Designing a minibinder against a sigma-70 ECF-like domain

A phenylalanine, the second of an adjacent pair, stands out in this helical site, among leucines and charged side chains. The target is an RNA polymerase sigma-70 ECF-like HTH domain-containing protein from the Bacteroidota/Chlorobiota group. Every structure and binding effect described here is computed, not measured.

Target sequence: MTLEEALAQPSARLELLLDLDEALNRLGELDERLVQVVEYHFFAGLSQQEIADKLGVSVRTVRRDWIKAKAWLTRELRAYDPDPPNR

Starting binder sequence: MSEEEEERRERIMERADAAIKILRKFRKRLREIKKKIEEESPGESREEKLEKFAELVEEALEDEKEEAKKSGVEDMYPDFEDAFEDLARAVLAR

The binder has 94 residues and three helices. Each step makes changes to the template, meaning the best design so far, and is judged against it. Since changes come in groups, an outcome belongs to the whole group.

1. Changing aspartate 17 to phenylalanine and leucine 87 to histidine is predicted to weaken binding greatly. The binder settles into a different pose. Its Asp17 salt bridge to target Lys54 disappears, and the new ring lies among target Leu20, Leu24, Val38, Phe42 and Phe43. Binder Leu87 occupies much of that patch in the template, whereas His87 finds no stable partner, plausibly because it is too polar. The starting design remains the template.

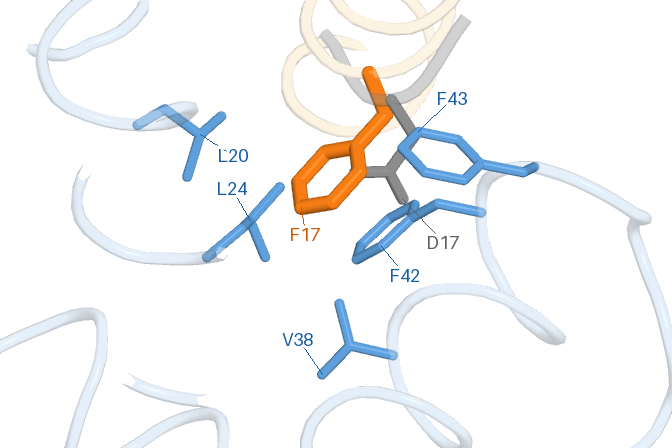
Aspartate 17 to phenylalanine near target Leu20, Val38, Phe42 and Phe43, with the old binder laid onto the new pose, the old side chain gray, the new one orange and target residues blue. Only one of the repeated predictions is pictured each time, with dashes for its possible hydrogen bonds; some don't hold up in repeat predictions, and the text doesn't count them.

2. In the variant with methionine 76 to serine and aspartate 79 to alanine, the predicted interaction is strengthened. In this binder loop, Met76 rests on target Ala44, which Ser76 only grazes, and position 79 has no lasting contact either way. Elsewhere, binder Ala19 gains contact with target Ala44 and binder Phe80 with target Phe43, so smaller loop residues may let their neighbours settle closer. Both changes enter the template.

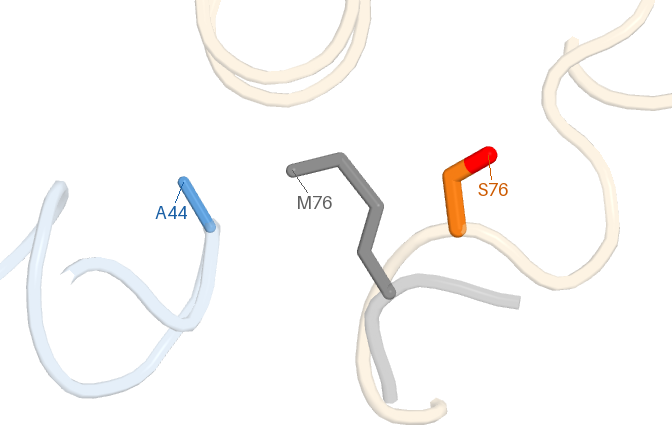
Methionine 76 to serine, beside target Ala44.

3. Let's talk about methionine 13 to leucine, phenylalanine 53 to methionine and glutamate 85 to aspartate. Together they help predicted binding. Binder Leu13 keeps the contacts with target Glu50 and Lys54, while Met53 largely gives up the ring's hold on target Leu14 and Leu18. Binder Asp85 stays on target Leu7 and forms a salt bridge to target Arg13, which binder Glu81 and Asp82 now also engage. Surrounding that positive charge with acids may explain the gain. All three changes are carried forward.

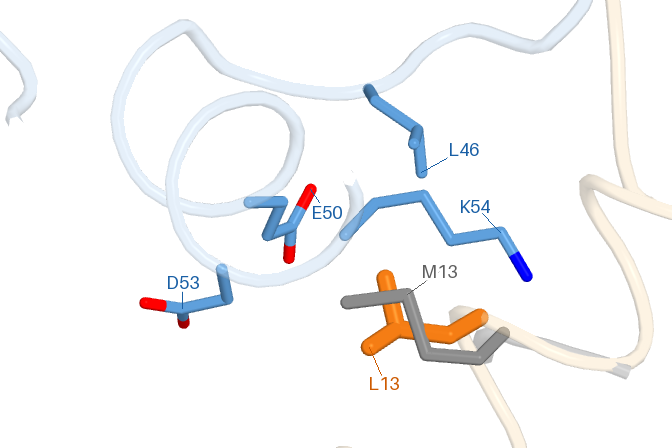
Methionine 13 to leucine, with target Leu46, Glu50, Asp53 and Lys54.

4. Following leucine 30 to phenylalanine and arginine 31 to glutamine, predicted binding is sharply reduced. Binder Phe30 keeps the contacts with target Leu17 and Asp21 and adds Leu18, but Gln31 loses the arginine's hydrogen bond to target Asn25. The salt bridge from binder Asp82 to target Arg13 also goes, suggesting that the disturbance spreads. The template stands.

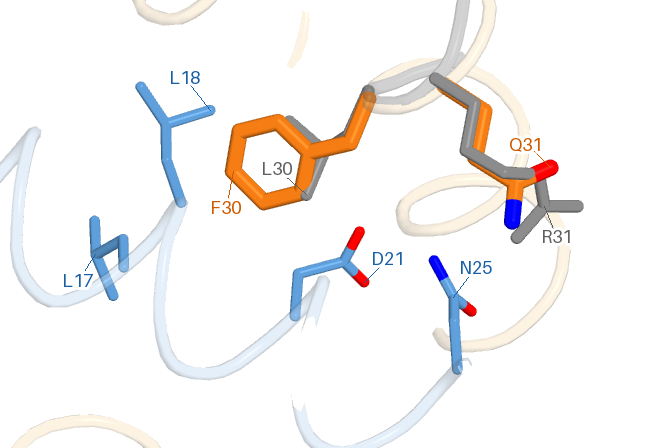
Leucine 30 to phenylalanine and arginine 31 to glutamine, with target Leu17, Leu18, Asp21 and Asn25.

5. If valine 57 to alanine, proline 78 to threonine and phenylalanine 84 to tyrosine go ahead, the template is expected to remain the better binder. Binder Tyr84 preserves the ring's contacts with target Leu17, Leu20, Asp21 and Phe43 and adds a hydrogen bond to Asp21. However, the shorter Ala57 loses target Leu14, and Thr78, like the proline, stays peripheral. The new bond may not repay the lost packing or the cost of taking a hydroxyl out of water.

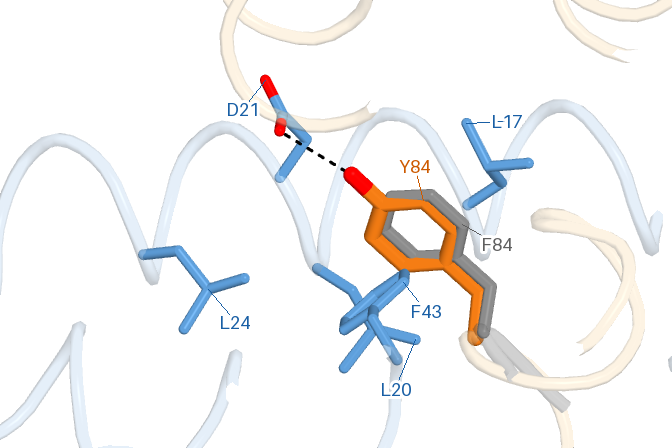
Phenylalanine 84 to tyrosine, among target Leu17, Leu20, Asp21 and Phe43.

6. The pairing of leucine 23 to isoleucine and aspartate 75 to glutamine appears highly detrimental to predicted binding. Binder Leu23 spans target Glu39 and Phe43, whereas Ile23 holds only Phe43, and binder Phe80 slips off that ring. Position 75 has no steady partner before or after. Isoleucine branches closer to the backbone, so shape may matter here even when size is unchanged. Neither change is kept.

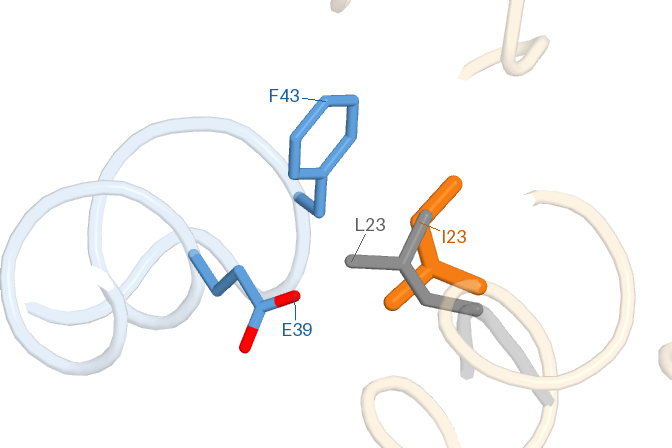
Leucine 23 to isoleucine, beside target Glu39 and Phe43.

7. Changing alanine 16 to glutamine, arginine 31 to asparagine and leucine 87 to tryptophan weakens modelled binding substantially. Binder Trp87 extends beyond target Leu20, Val38 and Phe42 to Leu73 and Leu77. Binder Gln16 adds target Lys54, and Asn31 retains the hydrogen bond to target Asn25. Yet binder Arg9 and Leu13 lose their partners, target Asp53, Glu50 and Lys54. The added bulk may pry the start of the first helix away, and the template is retained.

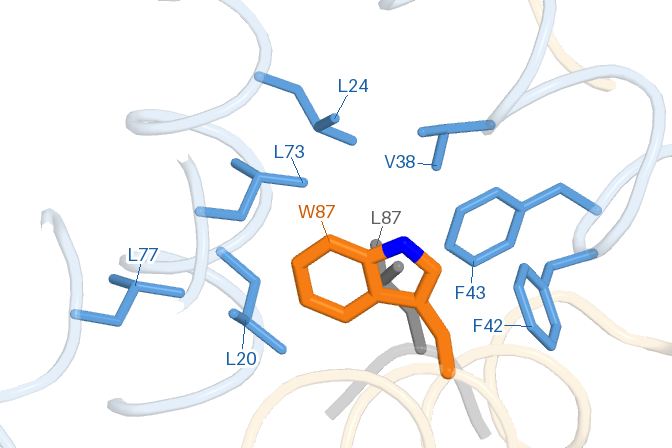
Leucine 87 to tryptophan, among target Leu20, Val38, Phe42, Leu73 and Leu77.

8. In the variant with proline 78 to serine and aspartate 82 to phenylalanine, the computed interaction is weakened. Binder Ser78 loses the proline's faint contact with target Phe42 and Phe43. Binder Phe82 merely brushes target Arg13, where the aspartate forms a salt bridge. A new backbone hydrogen bond between binder Glu81 and that arginine apparently cannot compensate, and the template stays.

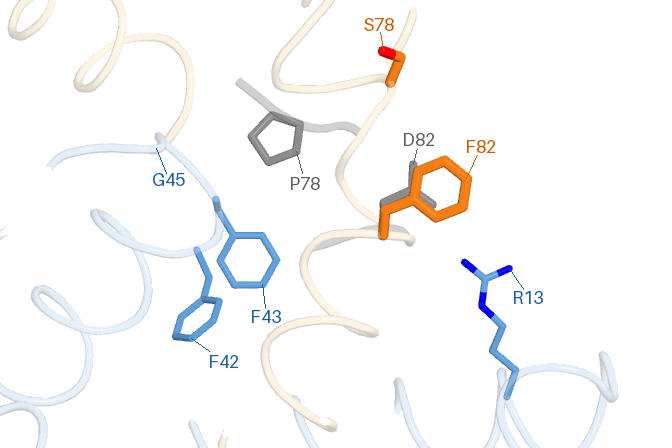
Aspartate 82 to phenylalanine and proline 78 to serine, with target Arg13, Phe42 and Phe43.

9. Consider arginine 9 to glutamate, arginine 46 to glutamate and valine 91 to phenylalanine. They hurt predicted binding badly. Binder Glu9 puts a like charge beside target Asp53, replacing a salt bridge, and Glu46 forfeits the bridges to target Glu15 and Asp19. Binder Phe91 spreads from target Leu73 onto Phe42, Trp66 and Lys70 but loses the backbone hydrogen bond to Thr74. Reversing charges opposite acidic residues is a likely cause, and the changes are dropped.

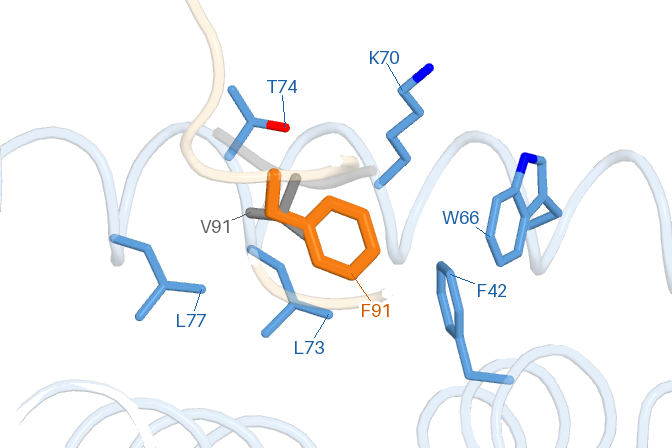
Valine 91 to phenylalanine, with target Phe42, Trp66, Lys70, Leu73 and Thr74.

10. Following proline 78 to alanine, alanine 83 to serine and phenylalanine 84 to isoleucine, modelled binding is greatly reduced. Binder Ala78 and Ser83 gain hydrogen bonds to the target backbone at Phe43 and Phe42, respectively. Binder Ile84 keeps target Leu17 and Leu20 and adds Leu16, but no longer reaches Asp21 or Phe43. The new bonds may be a poor exchange for the ring's broad packing. The template carries on.

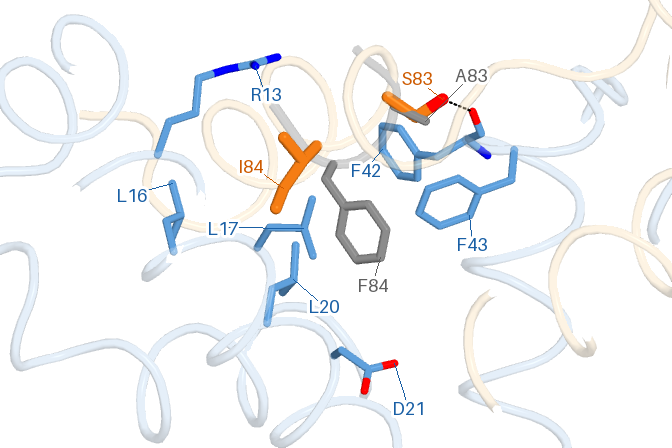
Phenylalanine 84 to isoleucine and alanine 83 to serine, with target Leu16, Leu17, Leu20, Phe42 and Phe43.

11. If aspartate 17 to phenylalanine, isoleucine 20 to tyrosine and arginine 46 to tyrosine go ahead, the template is predicted to be much the better binder, so it stays. Binder Phe17 loses the salt bridge to target Lys54 and finds no replacement. Binder Tyr20 keeps target Glu39 and Tyr40 but loses Ala44. Binder Tyr46 hydrogen-bonds to target Glu15, yet cannot reproduce the arginine's salt bridges. Aromatic rings seem poor substitutes for these charge pairs.

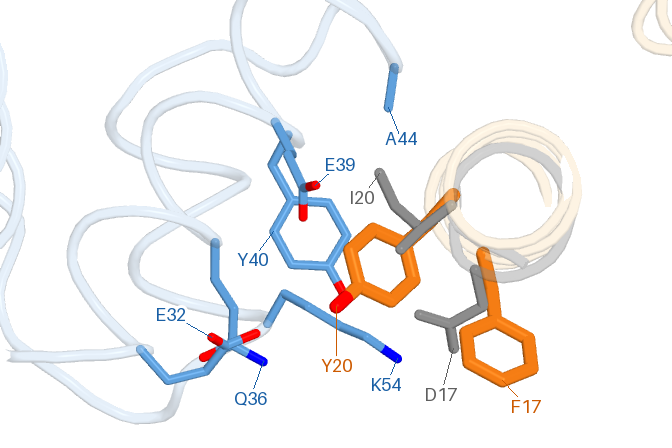
Isoleucine 20 to tyrosine and aspartate 17 to phenylalanine, with target Glu39, Tyr40, Ala44 and Lys54.

12. The combination of leucine 13 to asparagine, alanine 16 to tyrosine and alanine 83 to valine appears very detrimental to computed binding. Binder Asn13 leaves target Glu50 and scarcely meets Lys54. Binder Tyr16 adds target Ala44 to its Leu46 contact, and Val83 adds target Phe42 to Phe43. Meanwhile, binder Ala19 loses target Ala44 and binder Arg24 loses its bridge to target Glu32. Enlarging the alanines may hold the surfaces apart. Nothing is carried forward.

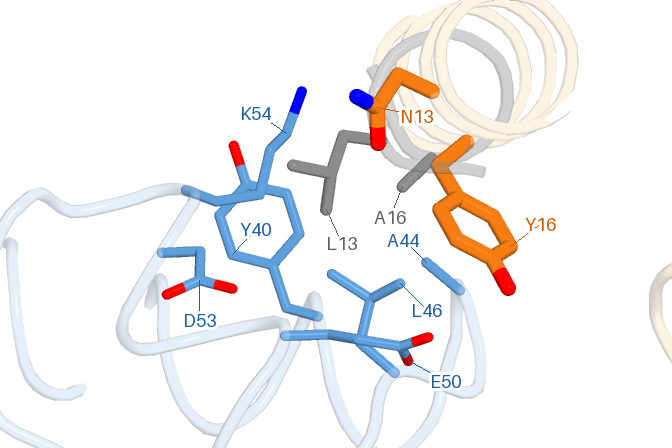
Alanine 16 to tyrosine and leucine 13 to asparagine, with target Ala44, Leu46, Glu50 and Lys54.

13. Changing isoleucine 20 to histidine, leucine 23 to histidine and methionine 53 to tryptophan markedly weakens predicted binding. Both binder histidines hydrogen-bond to target Glu39, and His20 also bonds to Tyr40 while losing Ala44. Binder Trp53 rests against target Leu18, which the methionine hardly reaches. Other packing recedes, including binder Leu13 on target Lys54, but the contacts do not clearly explain so large a loss. The template holds.

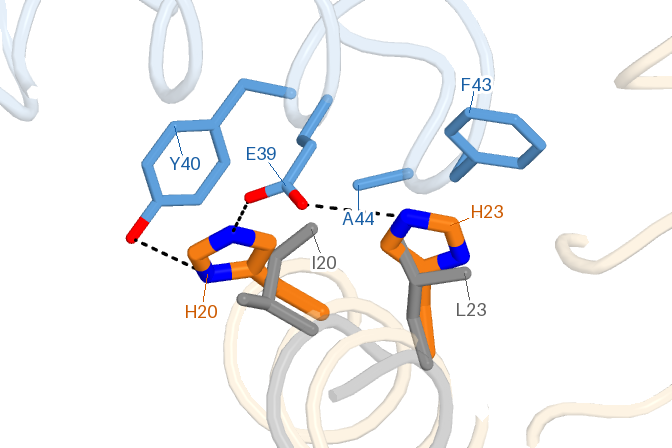
Isoleucine 20 to histidine and leucine 23 to histidine, with target Glu39, Tyr40, Phe43 and Ala44.

14. In the variant with isoleucine 20 to alanine and phenylalanine 84 to histidine, the modelled interaction is severely weakened. Binder Ala20 retains only target Tyr40, abandoning Glu39 and Ala44. Binder His84 still meets target Leu17, Leu20 and Phe43 but loses Asp21. Both changes reduce hydrophobic surface, probably leaving a gap at one position and a polar ring among leucines at the other. Both are discarded.

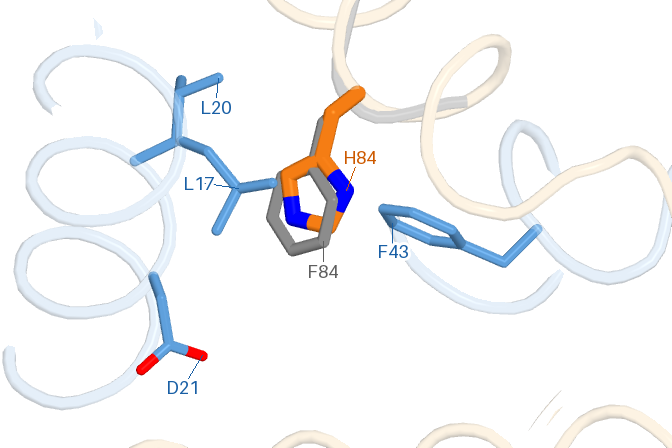
Phenylalanine 84 to histidine, among target Leu17, Leu20, Asp21 and Phe43.

15. Now take isoleucine 12 to glutamate and alanine 83 to leucine. They hurt predicted binding a great deal. Binder Ile12 only skims target Leu46 and Glu50, and Glu12 brings a like charge close to the latter. Binder Leu83 meets target Phe43 just as alanine does, while binder Leu13, Ala19 and Arg24 each lose a contact. Repulsion, crowding or both could be responsible. The template is unchanged.

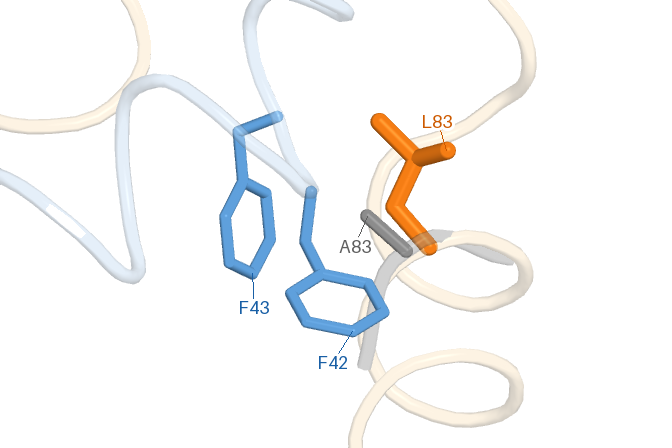
Alanine 83 to leucine, beside target Phe42 and Phe43.

16. Following isoleucine 12 to lysine, alanine 19 to tryptophan and isoleucine 20 to arginine, predicted binding is essentially unaltered. Binder Lys12 forms a salt bridge with target Glu50, and Trp19 keeps target Ala44 while hydrogen-bonding to the backbone of Phe43. Binder Arg20 loses target Ala44 but still lies along Glu39 and Tyr40, adding a salt bridge and a hydrogen bond, respectively. These gains may be offset as binder Arg24 loses packing on target Glu39 and binder Phe80 leaves target Phe43. The template stays.

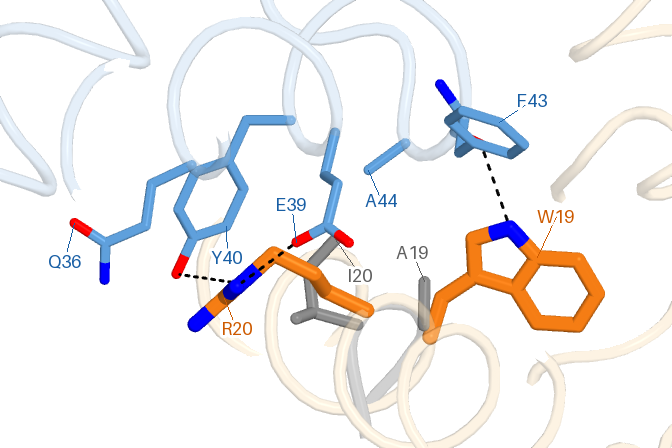
Isoleucine 20 to arginine and alanine 19 to tryptophan, with target Glu39, Tyr40, Phe43 and Ala44.

17. If alanine 93 to methionine and arginine 94 to glutamate go ahead, the template is expected to be roughly matched as a binder. Binder Met93 firms up a faint contact with target Leu3. Position 94 exchanges a glancing contact with target Pro85 for equally light ones with Lys70 and Arg78. The binder's tail probably contributes little, and neither change is adopted.

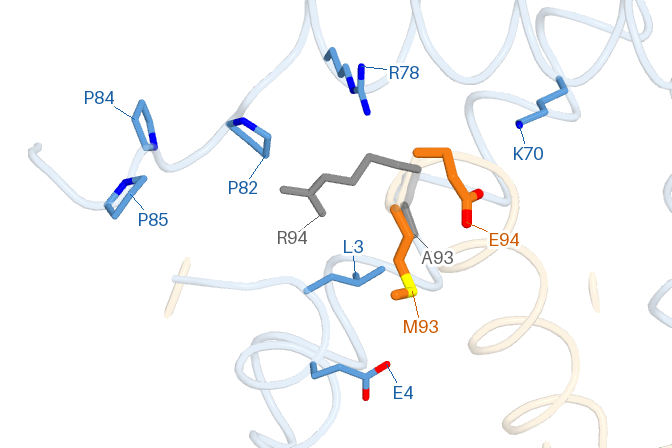
Arginine 94 to glutamate and alanine 93 to methionine, with target Leu3, Lys70, Arg78 and Pro85.

18. Changing leucine 23 to valine and leucine 50 to asparagine appears strongly detrimental to predicted binding. Binder Val23, like isoleucine earlier, keeps target Phe43 but misses Glu39. Binder Asn50 trades packing on target Leu14 and Glu15 for a hydrogen bond to Glu15. Both replacements probably leave nonpolar surface less well covered, and the template is kept.

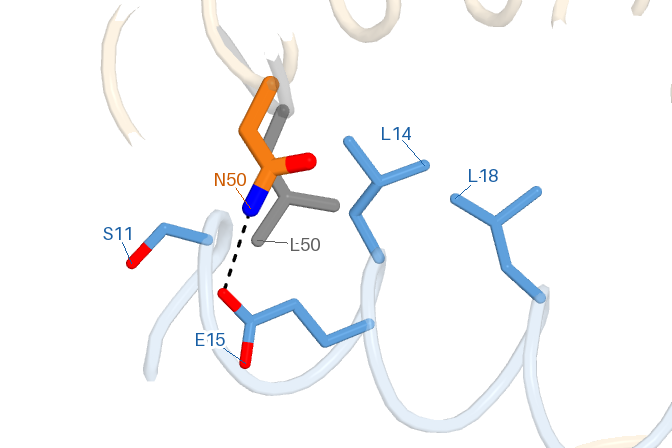
Leucine 50 to asparagine, with target Ser11, Leu14, Glu15 and Leu18.

The best design overall comes from step 3 and is predicted, with a confidently modelled interface, to bind far better than the start. It carries methionine 13 to leucine, phenylalanine 53 to methionine, methionine 76 to serine, aspartate 79 to alanine and glutamate 85 to aspartate.

Final binder sequence: MSEEEEERRERILERADAAIKILRKFRKRLREIKKKIEEESPGESREEKLEKMAELVEEALEDEKEEAKKSGVEDSYPAFEDAFDDLARAVLAR

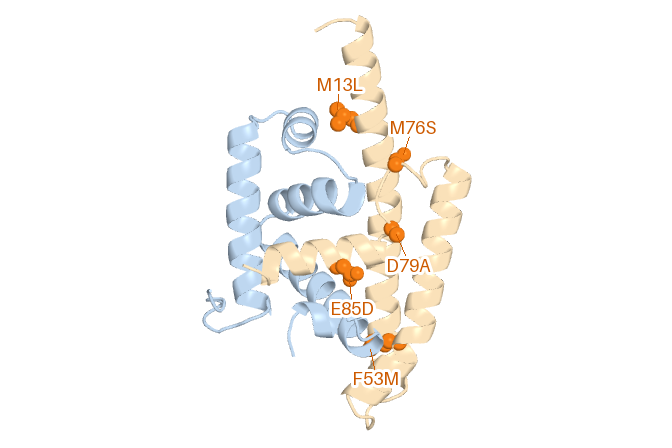
The whole final complex, with the target pale blue, the binder pale orange and side chains that differ from the start as orange spheres.

What does this target want? With the caution that no change is tested alone, the predictions favor a close-fitting hydrophobic centre. Binder Phe84 and Leu87 cover target Leu17, Leu20, Val38, Phe42 and Phe43, while binder Leu23 spans target Glu39 and Phe43. Binder position 20 suits a side chain that lies along target Glu39 and Tyr40: isoleucine, or arginine in the company tried here. Alanines at binder positions 16 and 83 seem to allow a close approach, and binder Leu13, Leu30, Leu50, Val57 and Val91 extend the packing.

Around that centre, the predictions favor complementary charges: binder Arg9 facing target Asp53, binder Asp17 facing target Lys54, binder Arg24, Arg27 and Arg46 facing the target's other acids, and binder Asp82 and Asp85 facing target Arg13. They disfavor placing acids beside acids, enlarging those two alanines, putting isoleucine or valine at binder position 23, and giving up salt bridges or snug hydrophobic packing for extra bulk or a stray hydrogen bond.